Scientist: The target is the bacterial ribonuclease P protein component: MSESLKNSQQFGNVYKNGKSFANKYLVMYVCKNELSINRLGISVSKKVGNSVVRHRISRLIRESYRLNDSISNSGLDIVIVARAGSKGKNYSEISSALMHLAKLHKIISSSEPDRN

The starting minibinder is: EDFDKNSSPMEDYLSKIIKKLKKKGKAIAKKGKAALDYVINGDDDDDDNEEKTQEYLNYLKELQALQ

A model of the two together, with the target as the first chain:
Amino acid sequence: MSESLKNSQQFGNVYKNGKSFANKYLVMYVCKNELSINRLGISVSKKVGNSVVRHRISRLIRESYRLNDSISNSGLDIVIVARAGSKGKNYSEISSALMHLAKLHKIISSSEPDRN
Amino acid sequence: EDFDKNSSPMEDYLSKIIKKLKKKGKAIAKKGKAALDYVINGDDDDDDNEEKTQEYLNYLKELQALQ
Repeated sequence: MSESLKNSQQFGNVYKNGKSFANKYLVMYVCKNELSINRLGISVSKKVGNSVVRHRISRLIRESYRLNDSISNSGLDIVIVARAGSKGKNYSEISSALMHLAKLHKIISSSEPDRN
Repeated sequence: EDFDKNSSPMEDYLSKIIKKLKKKGKAIAKKGKAALDYVINGDDDDDDNEEKTQEYLNYLKELQALQ
């Protein structure tokens, strides 16, 4: 079961305590939480465009995150920041950028916790 | 409704911290706005600048710790 980050305090905790990597499209922060589920927050650069353009990019990020079940569900707060370079990119480009950062964070897992 | 007003919480959150530290006279915050702009928007799309981006990310994290 996954949730979204809801307020500035939750986002701030991730920025303060998390590790971060960036590529040309995205920045990803990852911070351990005290829950059994991941939480996702999305921040889109104001230079990406107007509200319609930014909402589209946010949706592409959320869909990419939701459909990539290889990302570990091990109690992580994750913030994805869409940089100005993400303007106009399609799902495939956003998905590839997200997975690149997930690999850098070493949060991609193919092993399920089913060997107990 | 979408959350277009809150679609950039990182920029909003960190900008407030940078302003607060500058108001307190913290010299370390002098480059805060430029660092935030570089991280979010970049100067170019050259991948060989990943180290500089990481340095600015670390700097912004240090600013948060002073809050």

Colleague: All structures and outcomes here are computed predictions of the interface, not measurements.

Scientist: What does I40->M/Q64->L/A65->S do to the binder?

Colleague: I40 lies against target S45 and pairs backbones with A84. Q64 contacts target Y15 and K16 and hydrogen-bonds to the G12 and K16 backbones, while A65 grazes K16. The mutant comes out ahead in the prediction and becomes the reference. M40 additionally reaches target V81, and L64 keeps the packing without the hydrogen bonds. Nonpolar contact may help, though no substitution is isolated.

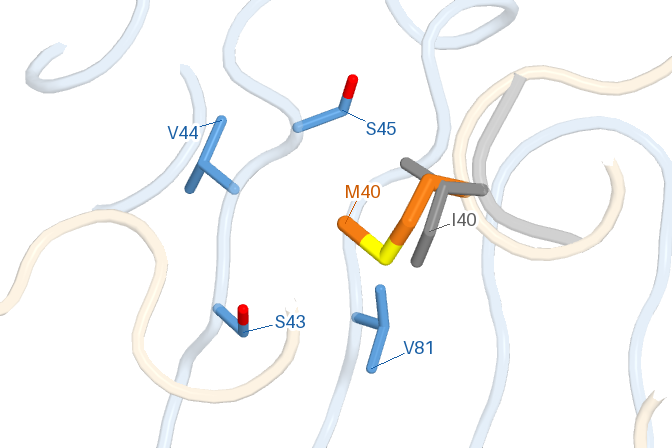
I40->M beside target S45 and V81, with the old side chain gray, the new orange and target residues blue. These views use one predicted model apiece and draw its polar contacts as dashes; the description keeps to bonds found in a majority of the models.

Scientist: And S8->A/D12->S/N41->D?

Colleague: S8 hydrogen-bonds to the target's V44 backbone, D12 forms a salt bridge with its K46, and N41 hydrogen-bonds to its S45. Predicted affinity falls sharply, and no reliable binding arrangement emerges. Disturbing these polar anchors together may be responsible.

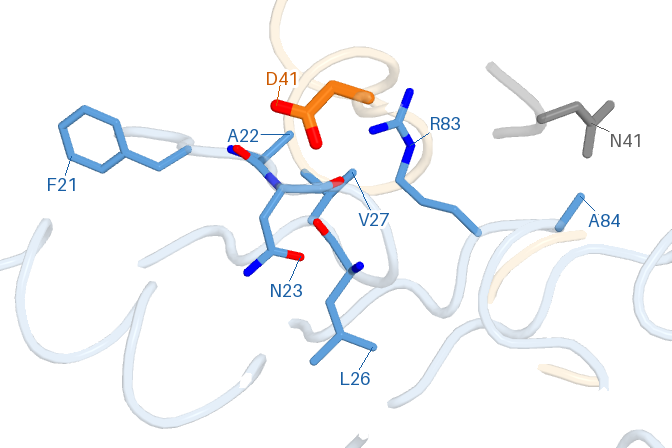
N41->D overlaid on the reference pose, with target R83 and A84.

Scientist: What about S8->K/P9->N/M40->I?

Colleague: Besides the S8 and M40 contacts, this involves P9, which rests against target F11 and S43. Predicted affinity is essentially unchanged, so the reference stays. K8 bonds to the target's K6 backbone and N9 to its V44 backbone, perhaps offsetting the lost backbone pairing between binder S7 and V44.

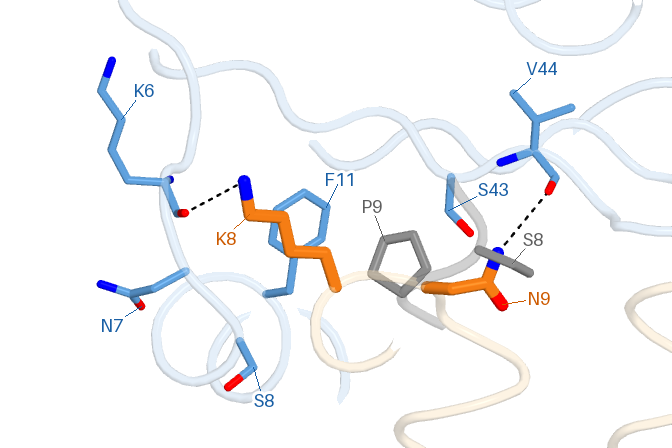
S8->K/P9->N near target K6, F11 and V44, with the old binder overlaid on the new pose.

Scientist: How does N6->D/G42->Y/L57->T fare?

Colleague: N6 and G42 only skim the target, while helical L57 sits against its S20 and V27. The modelled interface deteriorates greatly. The binder shifts, D6 meets target S51 and R54, and Y42 and T57 make only faint contact. Threonine may be too short to replace leucine here.

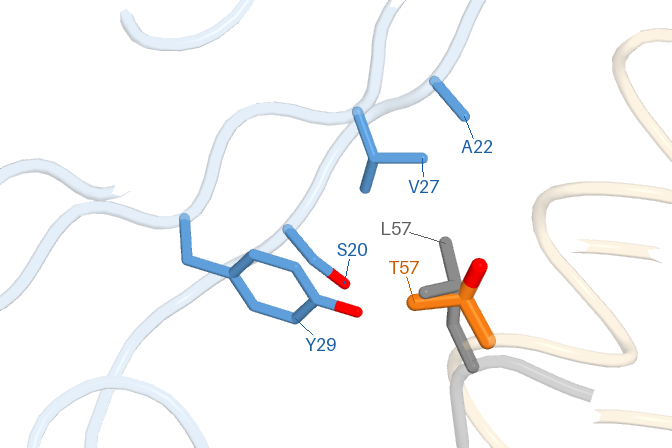
L57->T beside target S20 and V27.

Scientist: Suppose we take Y38->L/L57->F/L64->P.

Colleague: Y38 bonds through its backbone to target R83, L57 is unchanged from before, and L64 covers target Y15 and K16. The predicted effect is strongly negative. L38 and P64 retain those contacts, while F57 trades target S20 for A22. Proline may strain the last helix, or the ring may fit poorly.

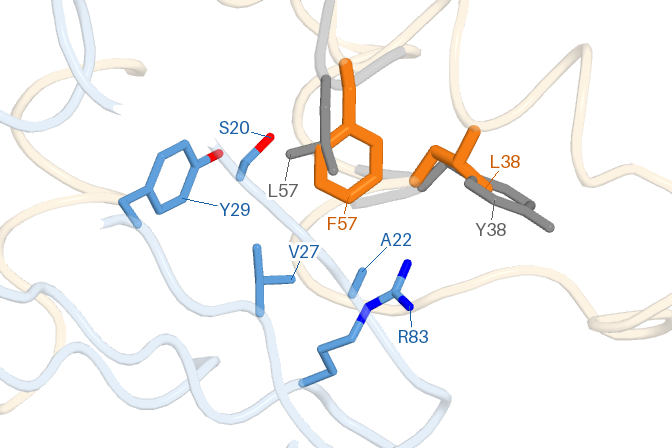
L57->F/Y38->L with target A22, V27 and R83.

Scientist: What happens with E11->A/M40->I/L64->Y?

Colleague: E11 contacts target K46 and bonds to its backbone; M40 and L64 reach target V81 and Y15, respectively. This mutant comes out far behind in the prediction. A11 loses steady contact, I40 loses V81, and binder S7 and S8 lose their bonds to V44, although Y64 still packs. Isoleucine 40 appeared in a neutral mutant, so the other substitutions seem likelier causes.

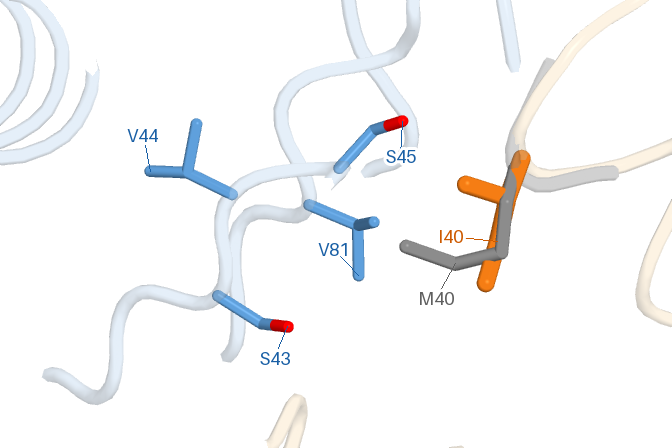
M40->I beside target S45 and V81.

Scientist: And P9->A/D12->N/L64->Q?

Colleague: These residues contact target F11, K46 and Y15, respectively. Predicted affinity decreases. A9 still touches F11 and Q64 bonds to the target's K16 backbone, but N12 makes a hydrogen bond in place of the salt bridge. Losing that charge pairing may contribute.

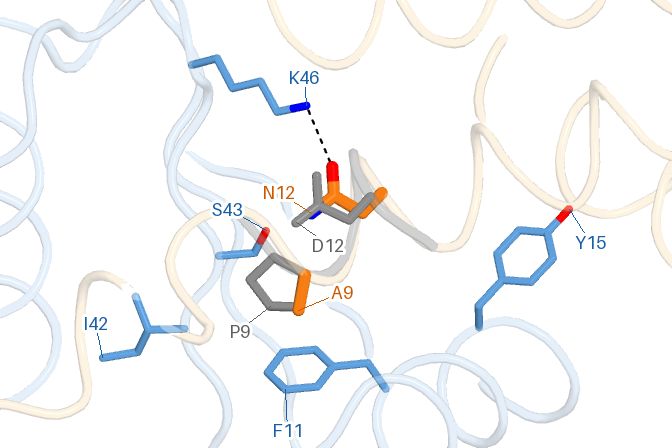
P9->A/D12->N near target F11, S43 and K46.

Scientist: What comes of L14->M/D48->F?

Colleague: Neither helical L14 nor loop residue D48 has a steady target contact. The modelled interface improves, making this the reference. M14 reaches target Y15, and F48 settles against A22, N23, K24 and R83. A ring can cover the nonpolar stems of lysine and arginine, but either substitution could supply the gain.

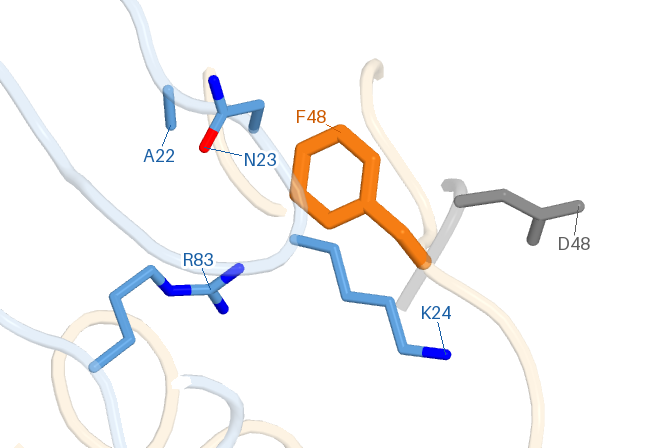
D48->F with target A22, N23, K24 and R83.

Scientist: How about N41->D/Q54->F/S65->E?

Colleague: N41 bonds to target S45, Q54 bonds to the S20 backbone, and S65 brushes K16. Predicted affinity drops steeply, with no dependable placement of the binder. Both mutants containing D41 behave this way, suggesting that asparagine's neutral, hydrogen-donating amide matters, though neither isolates it.

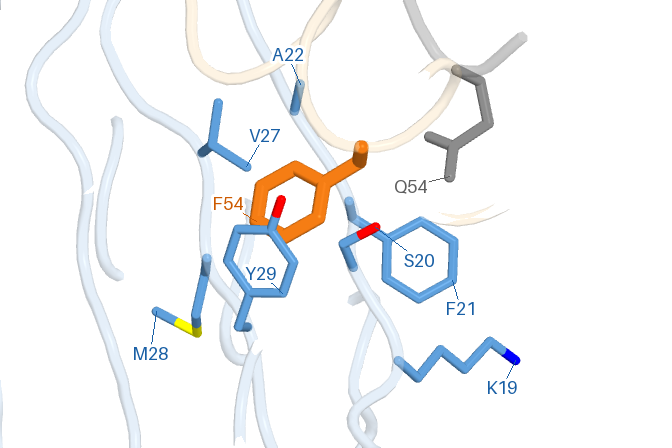
Q54->F overlaid on the reference pose, near target S20 and F21.

Scientist: What does S8->D/M10->V/M40->H give?

Colleague: In this reference S8 bonds to target S43. M10 nestles among target Y15, Y29 and V81, and M40 touches S45 and V81. The predicted effect is heavily negative. D8 keeps its bond, but V10 loses Y29 and H40 loses S45. Short, branched valine may fill methionine's space poorly.

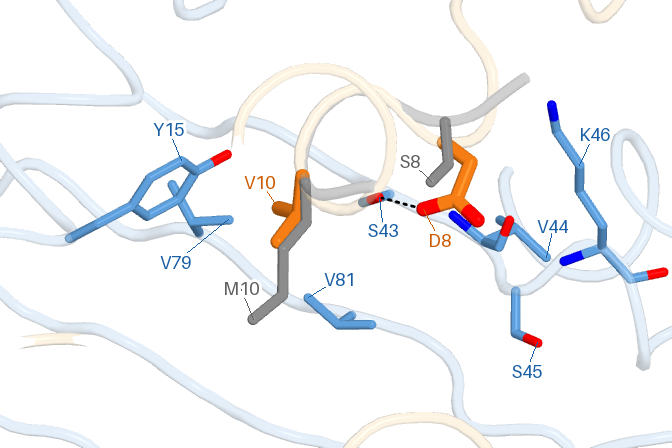
M10->V/S8->D with target Y15, S43, V44 and V81.

Scientist: And F3->Y/M10->V/F48->L?

Colleague: F3 currently lacks steady contact, M10 occupies that aromatic patch, and F48 covers target A22 through K24 and R83. The mutant comes out behind in the prediction. Y3 just grazes the target, V10 again misses Y29, and L48 loses steady contact. Reduced packing at either 10 or 48 could explain it.

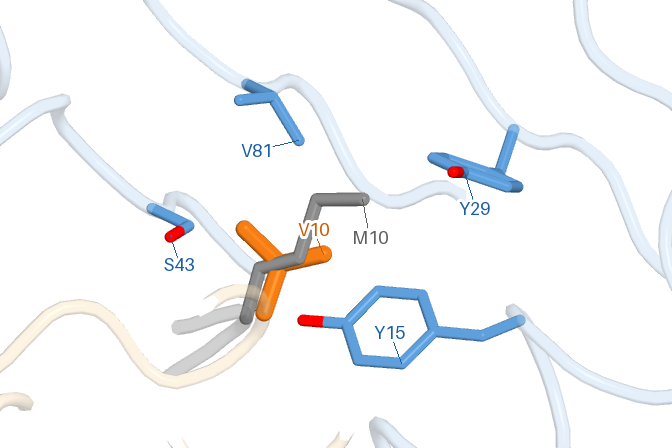
M10->V among target Y15, Y29 and V81.

Scientist: What follows from E11->N/Q54->I?

Colleague: Here E11 only skims target S43 through K46, while Q54 bonds to the S20 backbone. Predicted affinity falls. N11 remains marginal and I54 has no steady partner. Isoleucine's side chain cannot hydrogen-bond, and removing a negative charge near K46 may also cost something.

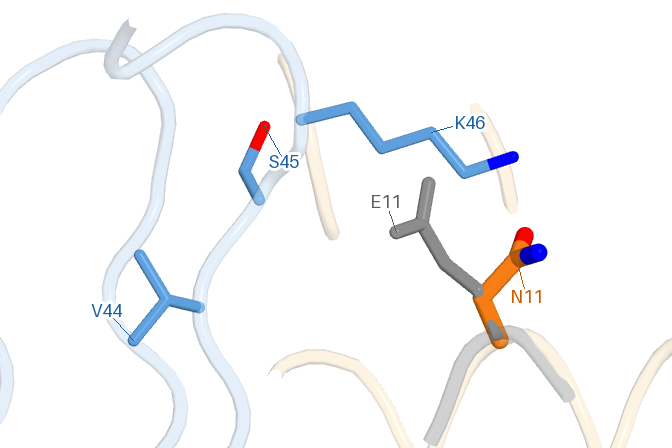
E11->N beside target V44, S45 and K46.

Scientist: What about F48->D/L64->V?

Colleague: F48 lies over the target patch around K24 and R83, and L64 over Y15 and K16. The modelled interface holds about level, and the reference stands. V64 keeps only K16, while D48 forms a salt bridge with R83. Charge pairing may compensate for the ring's packing.

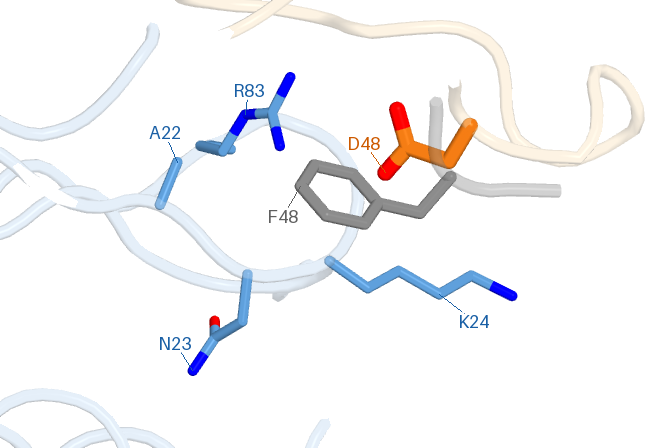
F48->D with target K24 and R83.

Scientist: How does F3->M/F48->M/K61->L turn out?

Colleague: F3 has no steady partner, F48 covers its patch, and K61 contacts target K16 and N17 while bonding to the G18 backbone. Predicted affinity decreases substantially. M3 finds target N7 and F11, but M48 retains only K24 and L61 only K16. Losing lysine's hydrogen bond plausibly contributes.

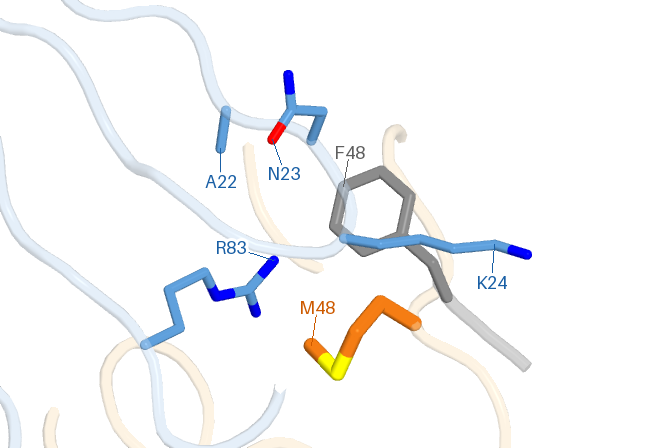
F48->M with target A22, N23, K24 and R83.

Scientist: And F3->N/F48->Y/K61->E, starting from those same contacts?

Colleague: The modelled interface deteriorates markedly. N3 has no steady contact, Y48 keeps only target N23 and K24, and E61 scarcely reaches G18. Like leucine, glutamate cannot donate to a backbone carbonyl, although both mutants also alter positions 3 and 48.

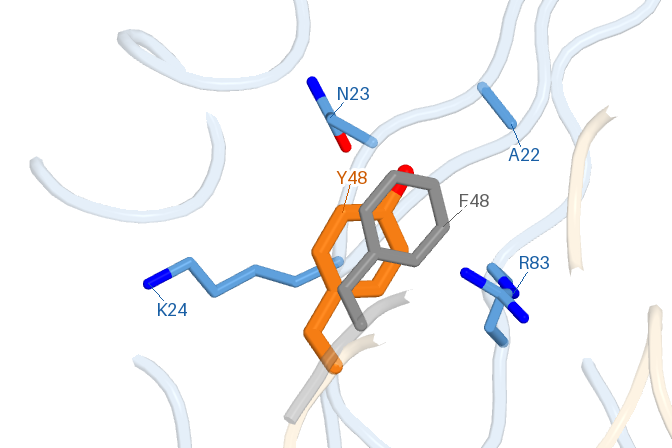
F48->Y with target A22, N23, K24 and R83.

Scientist: What does M40->L/D43->G/L64->I do?

Colleague: M40 touches target S45 and V81, loop residue D43 has no steady contact, and L64 meets Y15 and K16. Predicted affinity rises, and this becomes the reference. L40 keeps S45 and the A84 backbone pairing but loses V81, I64 packs as leucine did, and G43 stays uninvolved. Binder F3 gains target R54 and S58. The local contacts don't explain the gain.

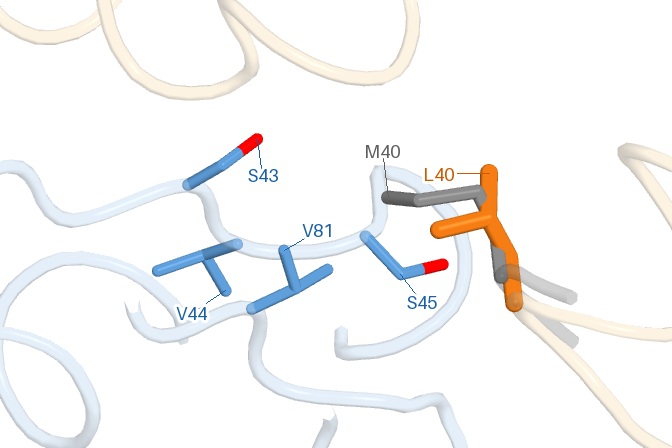
M40->L beside target S45 and V81.

Scientist: And F48->D/I64->W?

Colleague: F48 still covers the target's A22 through K24 and R83, and I64 its Y15 and K16. The mutant comes out far behind in the prediction. D48 bridges to R83 and W64 retains both partners, but binder F3 and D4 lose contacts. Since D48 was tolerated alongside valine in the previous reference, tryptophan's bulk is the likelier cause.

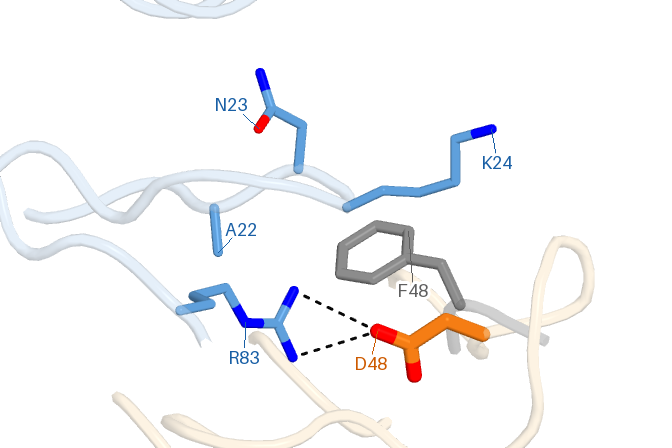
F48->D with target A22, K24 and R83.

Scientist: Which design is best overall?

Colleague: The one carrying L14->M/I40->L/D43->G/D48->F/Q64->I/A65->S, which has a confidently modelled interface and comes out far ahead of the start in the prediction: EDFDKNSSPMEDYMSKIIKKLKKKGKAIAKKGKAALDYVLNGGDDDDFNEEKTQEYLNYLKELISLQ

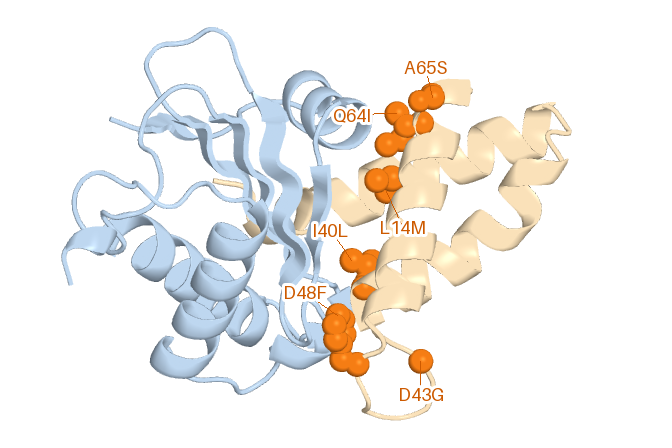
The final complex, target pale blue and binder pale orange, with side chains differing from the start as orange spheres.

Scientist: So what does this target want from a binder?

Colleague: The predictions favor nonpolar packing around target Y15, from long methionines at binder positions 10 and 14 and leucine or isoleucine at 64, plus leucine at 57 against target V27. Position 40 accepts several nonpolar side chains while its backbone pairs with target A84. Position 48 suits phenylalanine, or possibly aspartate, beside target R83.

They also favor keeping the binder's polar anchors: S7 and S8 along target V44, acidic E11 and D12 by K46, and hydrogen-bond donors N41, Q54 and K61 facing S45, S20 and G18. They argue against valine at 10, aspartate at 41, threonine or phenylalanine at 57, and proline or large aromatics at 64. Every mutant combines substitutions, so each preference remains an inference.